Designing a minibinder for the photosystem I assembly protein Ycf3

How can a small helical protein cover an oily surface while also satisfying the charged groups beside it? This site on Ycf3 from Chlorodendraceae poses that problem, with nonpolar and aromatic side chains lying close to aspartates and glutamates. Burying the former is generally favorable, while burying the latter without a partner is costly.

Target sequence: MSKNNNFVDQAFTVIADVLLKVLPISNREKSAFTYYREGMDAQEEGEYSEALYNYYEALRLEVDPYDRSFIYYNLAIVYTRIGDYDRALKYYFQTLEIQPSIPQALNNVAVIFHRRGEQAIETGDLRKANIFFDKAGDYWREAVRVLPNKYIAAENWLKMTGRNEKI

Starting binder, 83 residues in four helices: MSRRRRIIRLLFALYNFLKEFYESTENDPSLYKRAWELIEEFRNSDDKSEDALLDFLITFMDFLVENSGSDSLSALKLLFLDE

Modelled complex:
């Protein structure tokens, strides 16, 4: 993981610092955002335990559902990177409940279901595999609809499995 | 929804948006220089009203979309400004 994306970190810091200085926001709101920033910094460094701690602190302070959905999204990414796919799906679903069309969230949910489908094949449970592949197809169709030509492998998989059209 | 709420929502999304821009574009020093000129103009501006703050954020996001691999950032921009 690259730690040296100076443009992203520097641009964000300058813009956020100006906005937080001049916006009429409470100390609670500032603290929630500070934990959110610290969580993102830890996530970029691969310090996932620290990222989780900070995101949960941000979530404890944040009350706006839309702002919370960004925290849920980042939690889901961290749990995906750790390999805790059950918790990752939980937070992706909470994200998508508020923001239904985030293409990366839709794709990542589909990838998890596809992985489960492949695992079900490995254990010989073809009915279970097809259920997971249908779920993967549902989320990949939506990701492709929102962002055509981004998820080429998913588009090809949808065509090859006959899942490129909703029944 | 108030301009303040829109600005805060954009601020929560901003890091992820910048990261997508960074990962979607080739390393072009002139592009980053132009991005920094926009940021410095904003930082040095005397007008920090909520209208000016929101206008900067939208303008800056438009700049990133127009100068990137476009498709992924265009979709993200629409999602951030859902309301």
């Amino acid at each position: 993981m690259s730690k040296n994306n100076n443009f992203v970190d520097q641009a964000f810091t300058v813009i956020a610092d100006v906005l937080l200085k001049v916006l009429p926001i409470s100390n609670r709101e500032k603290s929630a955002f500070t934990y959110y920033r610290e969580g993102m910094d830890a996530q970029e460094e691969g310090e996932y335990s620290e990222a989780l701690y900070n995101y949960y602190e941000a979530l404890r302070l944040e009350v706006d559902p839309y702002d919370r959905s960004f925290i849920y999204y980042n939690l889901a990414i961290v749990y995906t990177r750790i390999g805790d796919y059950d918790r990752a799906l939980k937070y992706y679903f909470q994200t998508l409940e508020i923001q239904p069309s985030i293409p990366q969230a839709l794709n990542n949910v589909a990838v998890i279901f596809h992985r489960r489908g492949e695992q079900a094949i490995e254990t010989g449970d073809l009915r279970k595999a097809n259920i997971f592949f249908d779920k993967a197809g549902d989320y990949w169709r939506e990701a492709v609809r929102v962002l055509p030509n981004k998820y080429i492998a998913a588009e090809n998989w949808l065509k090859m499995t006959g899942r490129n059209e909703k029944i | 929804m108030s301009r303040r709420r829109r600005i805060i929502r954009l601020l929560f999304a901003l890091y992820n948006f910048l990261k997508e821009f960074y990962e979607s574009t080739e390393n072009d020093p002139s592009l980053y220089k132009r991005a920094w000129e926009l940021i410095e103009e904003f930082r040095n501006s005397d007008d920090k009203s909520e209208d000016a703050l929101l206008d900067f954020l939208i303008t800056f996001m438009d700049f990133l979309v127009e100068n990137s691999g476009s498709d992924s950032l265009s979709a993200l921009k629409l999602l951030f400004l859902d309301e």

Every structure here is modelled, and every effect on binding comes from a calculation rather than an experiment. Each step applies several swaps to the binder and is compared with the best design so far.

Q: The binder's Leu11, in helix 1, lies against the target's Ala16, Leu19, Leu20 and Phe33, and its Phe60, in helix 3, meets target Ile15. What do L11M and F60E do?

A: Computed binding goes down sharply, and the starting design stays. Met11 loses target Ala16, and Glu60 makes no lasting contact. A carboxylate is probably a poor replacement for a ring beside isoleucine, though either swap could be responsible.

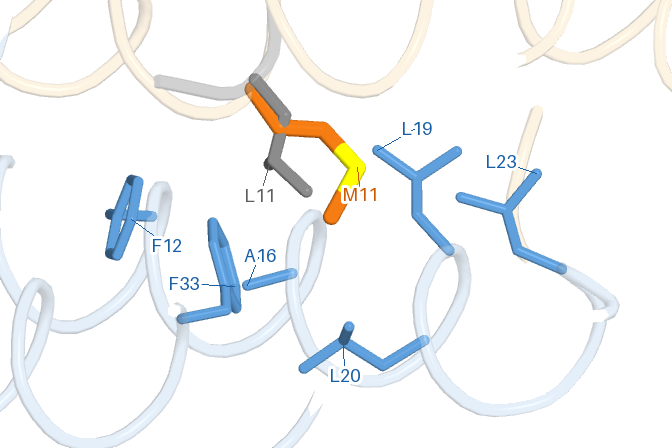
L11M is shown with target Ala16, Leu19, Leu20 and Phe33, with the old side chain gray, the new one orange and target residues blue. The close-ups each come from a single predicted structure, whose polar contacts are dashed; the text counts only contacts that most of the models share.

Q: Binder Phe12, in helix 1, sits among target Phe33, Tyr36, Asp67 and Phe70, and binder Phe60 still meets Ile15. What follows from adding a hydroxyl to each, with F12Y and F60Y?

A: The design is predicted to bind better and becomes the best design so far, so both swaps carry forward. Tyr12 keeps the old contacts, reaches target Ile71 and hydrogen-bonds to Glu62, while Tyr60 stays on Ile15. The new hydrogen bond is a plausible cause, although the swaps are not tested separately.

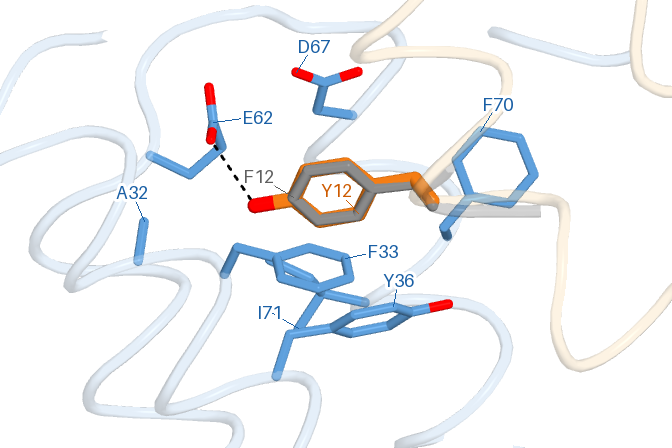
F12Y is shown with target Phe33, Tyr36, Glu62, Asp67, Phe70 and Ile71.

Q: Binder Arg5, in helix 1, forms salt bridges with target Asp64 and Asp67. In helix 2, Tyr32 touches target Phe7 and Phe42 touches target Val18. How do R5L, Y32R and F42L fare?

A: This is a much poorer predicted binder, and it is dropped. Leu5 only grazes target Glu29, Arg32 hardly reaches Phe7, and Leu42 contacts Ile15 and Val18. Losing two salt bridges and an aromatic contact probably explains much of the fall.

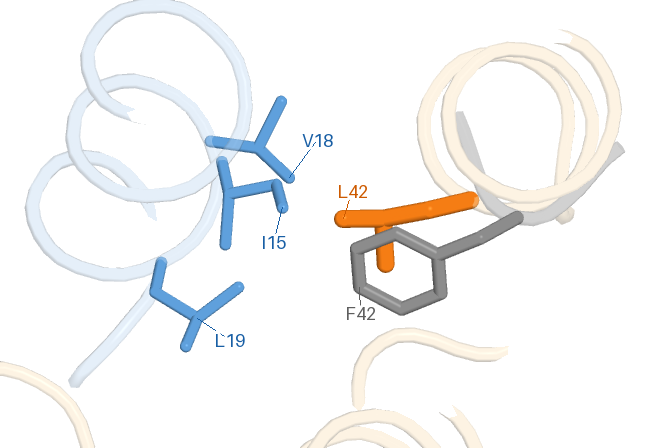
F42L is shown with target Ile15, Val18 and Leu19.

Q: Binder Phe21, in helix 1, rests on target Phe7, and Leu53, in helix 3, on target Leu19 and Val22. What about F21I and L53V?

A: The pair is expected to reduce affinity greatly and is discarded. Ile21 has no consistent contact, and Val53 just brushes Val22. Both remain hydrophobic, but they appear too short to reach their partners.

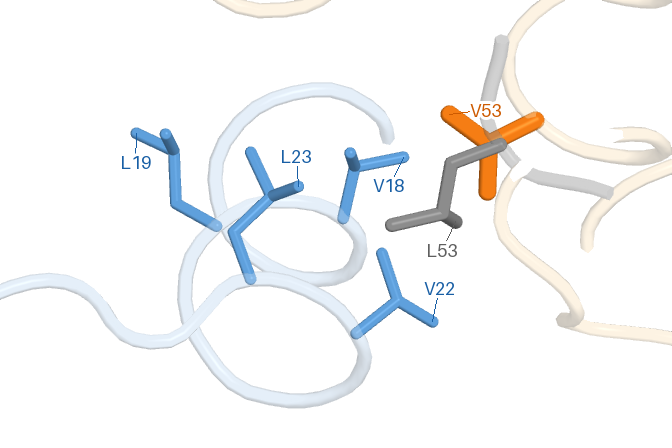
L53V is shown with target Val18, Leu19, Val22 and Leu23.

Q: Binder Tyr15, in helix 1, touches target Val8, Phe12, Met40 and Glu44 and hydrogen-bonds to Asp9. Binder Asp71, in a loop, grazes target Leu147, and Ser74, in helix 4, has no regular partner. What do Y15K, D71I and S74Q bring?

A: Computed binding goes up, and all three swaps enter the best design so far. Lys15 keeps the nonpolar contacts and forms salt bridges with target Asp9, Asp41 and Glu44. Its carbon chain and charged tip seem well matched to this mixed patch. Gln74 may also contribute, hydrogen-bonding to target Tyr66 and the Ser101 backbone while touching Gln99 and Ile102. Ile71 still only grazes Leu147.

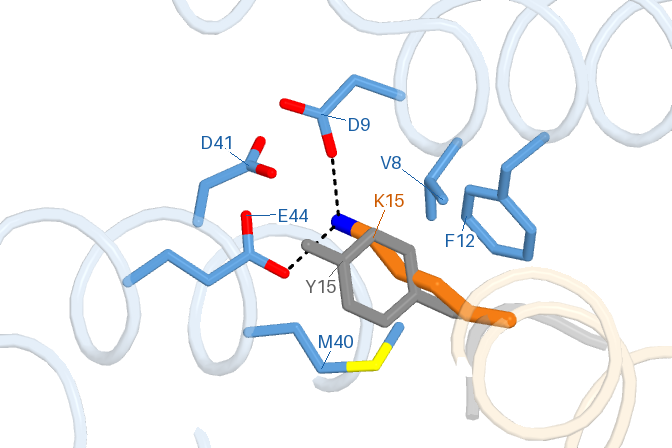
Y15K is shown with target Val8, Asp9, Phe12, Met40, Asp41 and Glu44.

Q: In binder helix 2, Ile39 fits against target Ala11, Val14 and Ile15, and Arg43 lies along Val14. What is the effect of I39F and R43V?

A: The result is expected to be a far weaker binder and is not kept. Phe39 trades target Ala11 for Val18, and Val43 falls out of contact. The ring may be too bulky here, though the shortened residue 43 could also matter.

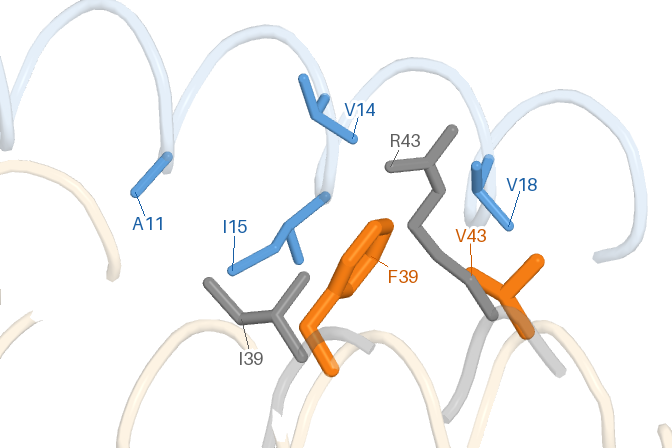
I39F and R43V are shown with target Ala11, Val14, Ile15 and Val18.

Q: Binder Ala13, in helix 1, touches target Phe70, Arg43 touches target Val14, and Asn67, in helix 3, has no steady partner. Do A13V, R43K and N67Q make a difference?

A: Computed binding is about unchanged, so the best design so far stands. Val13 still meets Phe70, Lys43 skims Val14 and Val18, and Gln67 stays clear of the target. These conservative swaps seem to add little and cost little.

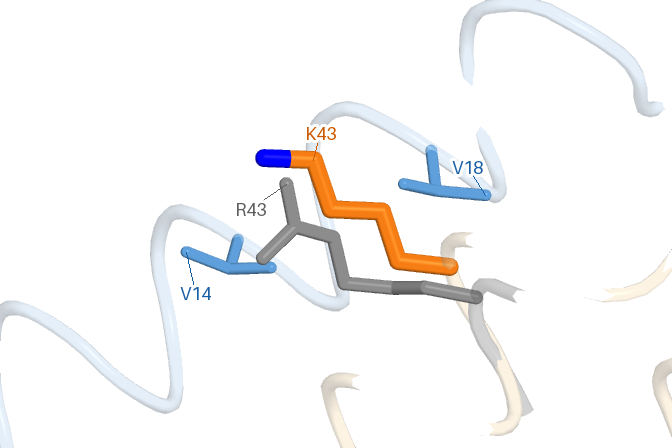
R43K is shown with target Val14 and Val18.

Q: Binder Arg4, in helix 1, touches target Ile25 and pairs with Glu29, while binder Ile39 contacts Ala11, Val14 and Ile15. What happens with R4V and I39T?

A: The design is predicted to bind about as well, and neither swap is adopted. Val4 gives up the salt bridge and touches target Pro24, which suggests that this charge pair is dispensable. Thr39 keeps all three contacts, probably because it is branched like isoleucine.

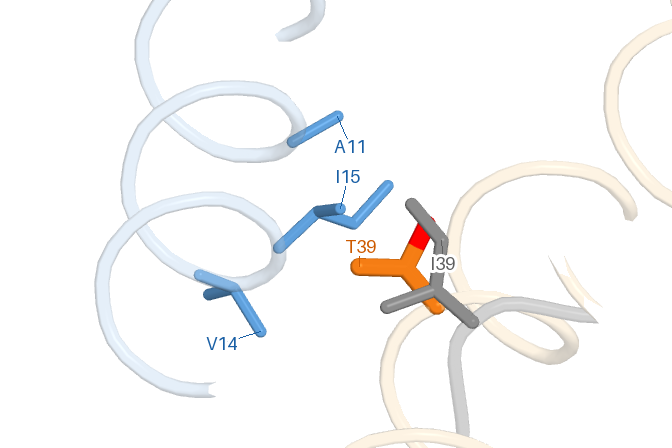
I39T is shown with target Ala11, Val14 and Ile15.

Q: Binder Ile39 has those same three neighbors, and Phe42 now lies on target Val18 and Leu19. What do I39F and F42Y do together?

A: Computed binding goes down steeply, and the pair is set aside. Phe39 again shifts from target Ala11 to Val18, and Tyr42 retains only Leu19. Two large losses now share Phe39, which strengthens the suspicion of crowding without isolating it.

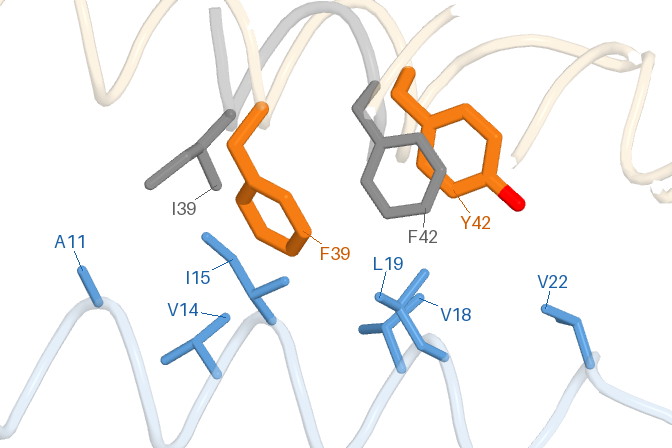
I39F and F42Y are shown with target Ala11, Val14, Ile15, Val18 and Leu19.

Q: With binder Phe42 on target Val18 and Leu19, and binder Tyr60 on Ile15, how do F42M and Y60W perform?

A: They give a poorer predicted binder and are left behind. Met42 keeps only Val18, and Trp60 still meets Ile15. The larger ring may disturb nearby packing, but the contacts offer no clear explanation.

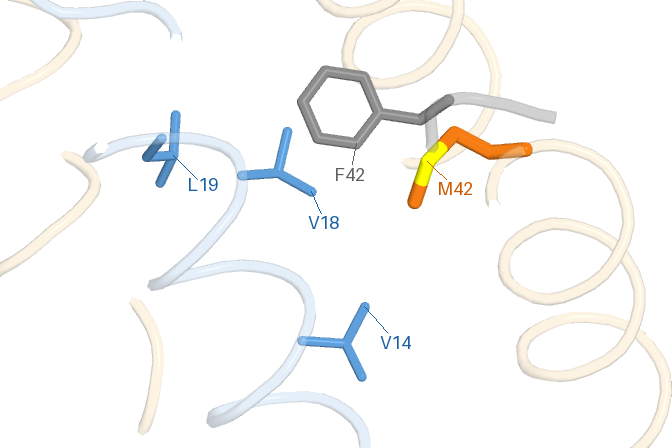
F42M is shown with target Val14, Val18 and Leu19.

Q: Binder Ile8, in helix 1, touches target Ile25. In helix 2, Glu37 has no regular partner and Arg43 meets target Val14. What comes of I8M, E37D and R43K?

A: Expected affinity hardly moves, and the best design so far is retained. Met8 adds target Phe33, Asp37 remains out of contact, and Lys43 again skims Val14 and Val18. The extra contact may be offset elsewhere, since binder Arg4 and Glu20 lose their salt bridges.

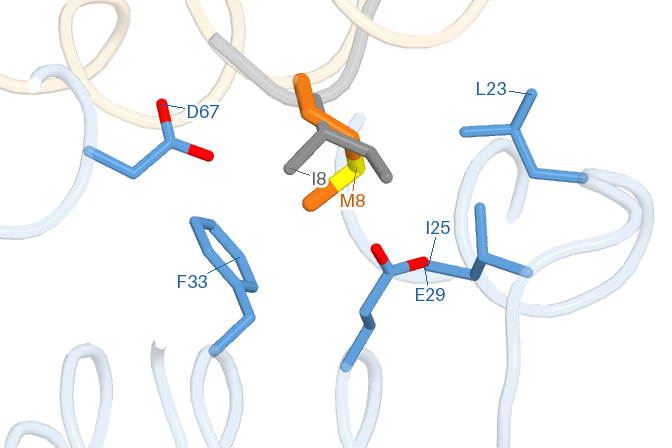
I8M is shown with target Ile25, Glu29 and Phe33.

Q: Binder Arg9, in helix 1, pairs with target Asp64 and touches Tyr66. Binder Leu11 meets Ala16, Leu20 and Phe33, and Phe42 meets Val18 and Leu19. What about R9I, L11F and F42G?

A: This design is predicted to bind much worse and goes no further. Ile9 touches target Tyr66 and Phe70 but cannot form a salt bridge, Phe11 trades Leu20 for Leu19, and Gly42 loses contact. Glycine also tends to destabilize helices, so all three swaps are plausible causes.

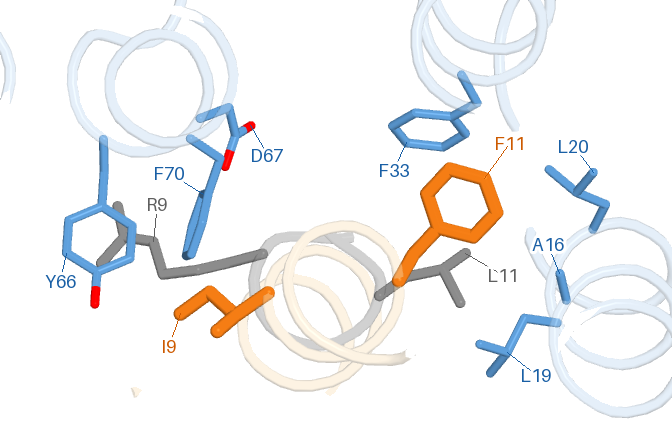
L11F and R9I are shown with target Ala16, Leu19, Leu20, Phe33, Tyr66 and Phe70.

Q: Binder Tyr12 fills the pocket around target Phe33, Tyr36 and Phe70 and bonds to Glu62. Binder Gln74 bonds to target Tyr66 and Ser101. What do Y12T and Q74K do?

A: A large drop in affinity is expected, so neither is kept. Thr12 holds only target Tyr36 and Phe70, and Lys74 has no lasting contact. A partly emptied pocket and the lost hydrogen bonds probably both count.

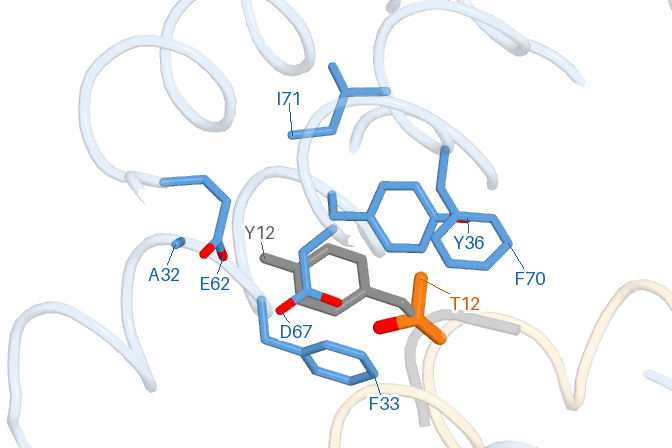
Y12T is shown with target Phe33, Tyr36, Glu62, Asp67, Phe70 and Ile71.

Q: In binder helix 1, Ile7 touches target Leu19 and Leu23, and Ile8 touches Ile25. In helix 2, Ala35 meets target Phe7. How do I7A, I8Y and A35E fare?

A: Computed binding goes down, and the swaps are dropped. Tyr8 gains hydrogen bonds to target Glu62 and the Glu29 backbone, but Ala7 loses Leu19, and Glu35 only brushes Ala11. Binder Leu18 and Phe21 also lose target Phe7. The lost nonpolar packing seems to outweigh the new bonds.

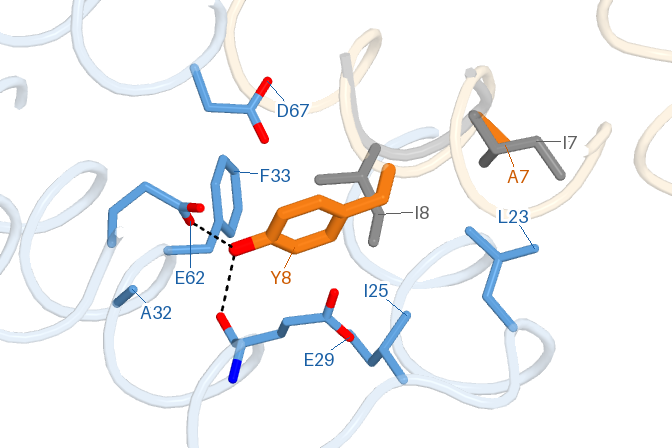
I8Y and I7A are shown with target Leu23, Ile25, Glu29, Phe33 and Glu62.

Q: Binder Tyr12 sits in its aromatic pocket beside target Glu62 and Asp67. In the binder's loop, Ile71 grazes target Leu147 and Ser72 touches Pro103. What follows from Y12R, I71T and S72N?

A: The design is expected to be a much weaker binder and is not carried forward. Arg12 forms salt bridges with both acids but loses target Phe70 and Ile71. Thr71 touches target Lys150, and Asn72 hydrogen-bonds to it. Charge pairing apparently cannot replace the ring, though the loop swaps may share the cost.

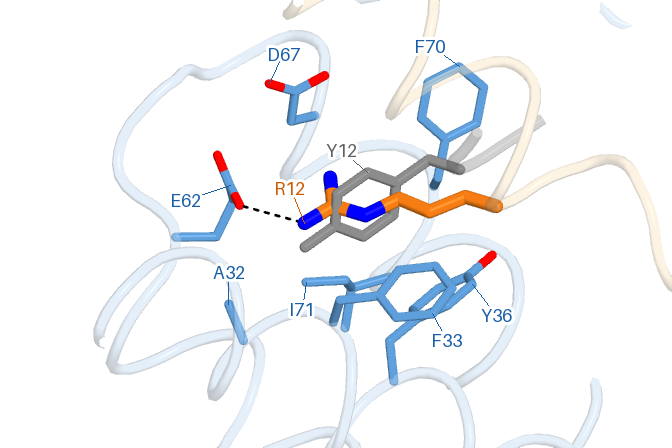
Y12R is shown with target Phe33, Tyr36, Glu62, Asp67, Phe70 and Ile71.

Q: Binder Ala35 touches target Phe7, and Phe42 covers target Val18 and Leu19. What is the effect of A35G and F42I?

A: Computed binding stays roughly level, and the swaps are not adopted. Gly35 loses contact and Ile42 only skims Val18, while binder Phe56 picks up Leu19. Phe42 thus seems replaceable, which cautions against blaming position 42 alone for the earlier losses.

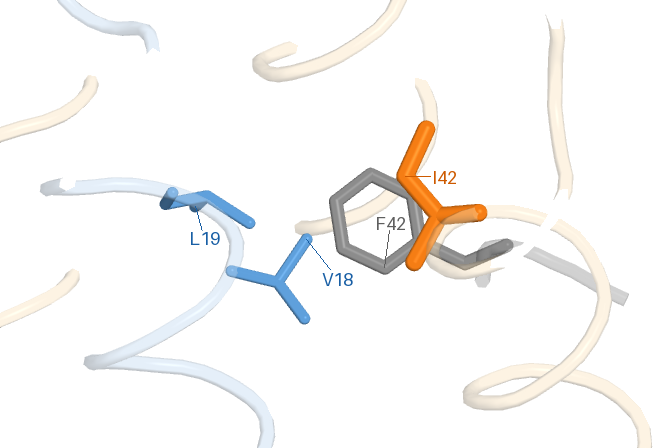
F42I is shown with target Val18 and Leu19.

The best design overall comes from the fifth step. It carries F12Y, Y15K, F60Y, D71I and S74Q, and is predicted to bind far better than the start, with a confidently modelled interface.

Final sequence: MSRRRRIIRLLYALKNFLKEFYESTENDPSLYKRAWELIEEFRNSDDKSEDALLDFLITYMDFLVENSGSISLQALKLLFLDE

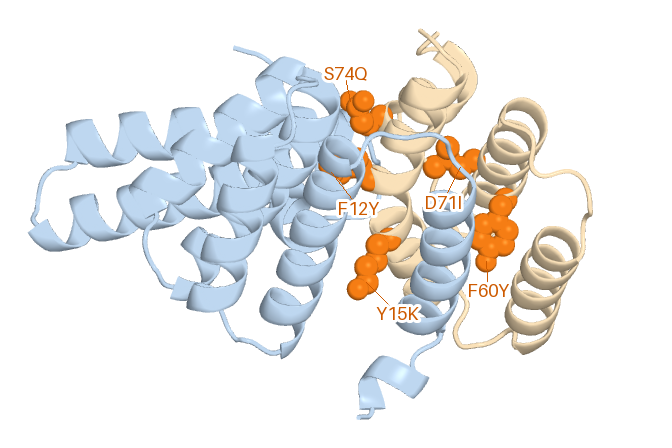
The final complex is shown with the target pale blue, the binder pale orange and the side chains that differ from the start as orange spheres.

What does this target want? The predictions favor an interface centered on binder helix 1, with tyrosine at 12 to fill the aromatic pocket and reach target Glu62, and lysine at 15 to span nonpolar residues and end among three acids. They also favor arginines at 5 and 9 near target Asp64, and glutamine at 74 near target Tyr66 and Ser101. For the oily surface, they favor Ile7, Leu11, Phe21 and Leu53 on the binder, a compact branched residue at 39, and tyrosine at 60.

Binder positions 4, 13, 37 and 67 appear tolerant of the swaps tried, as are lysine at 43 and isoleucine at 42. The predictions argue against shortening hydrophobic side chains at 7, 21 and 53, placing a ring at 39, putting glutamate at 35 or 60, or giving up the ring at 12, even for salt bridges. Because the swaps come in groups, each of these preferences remains an inference.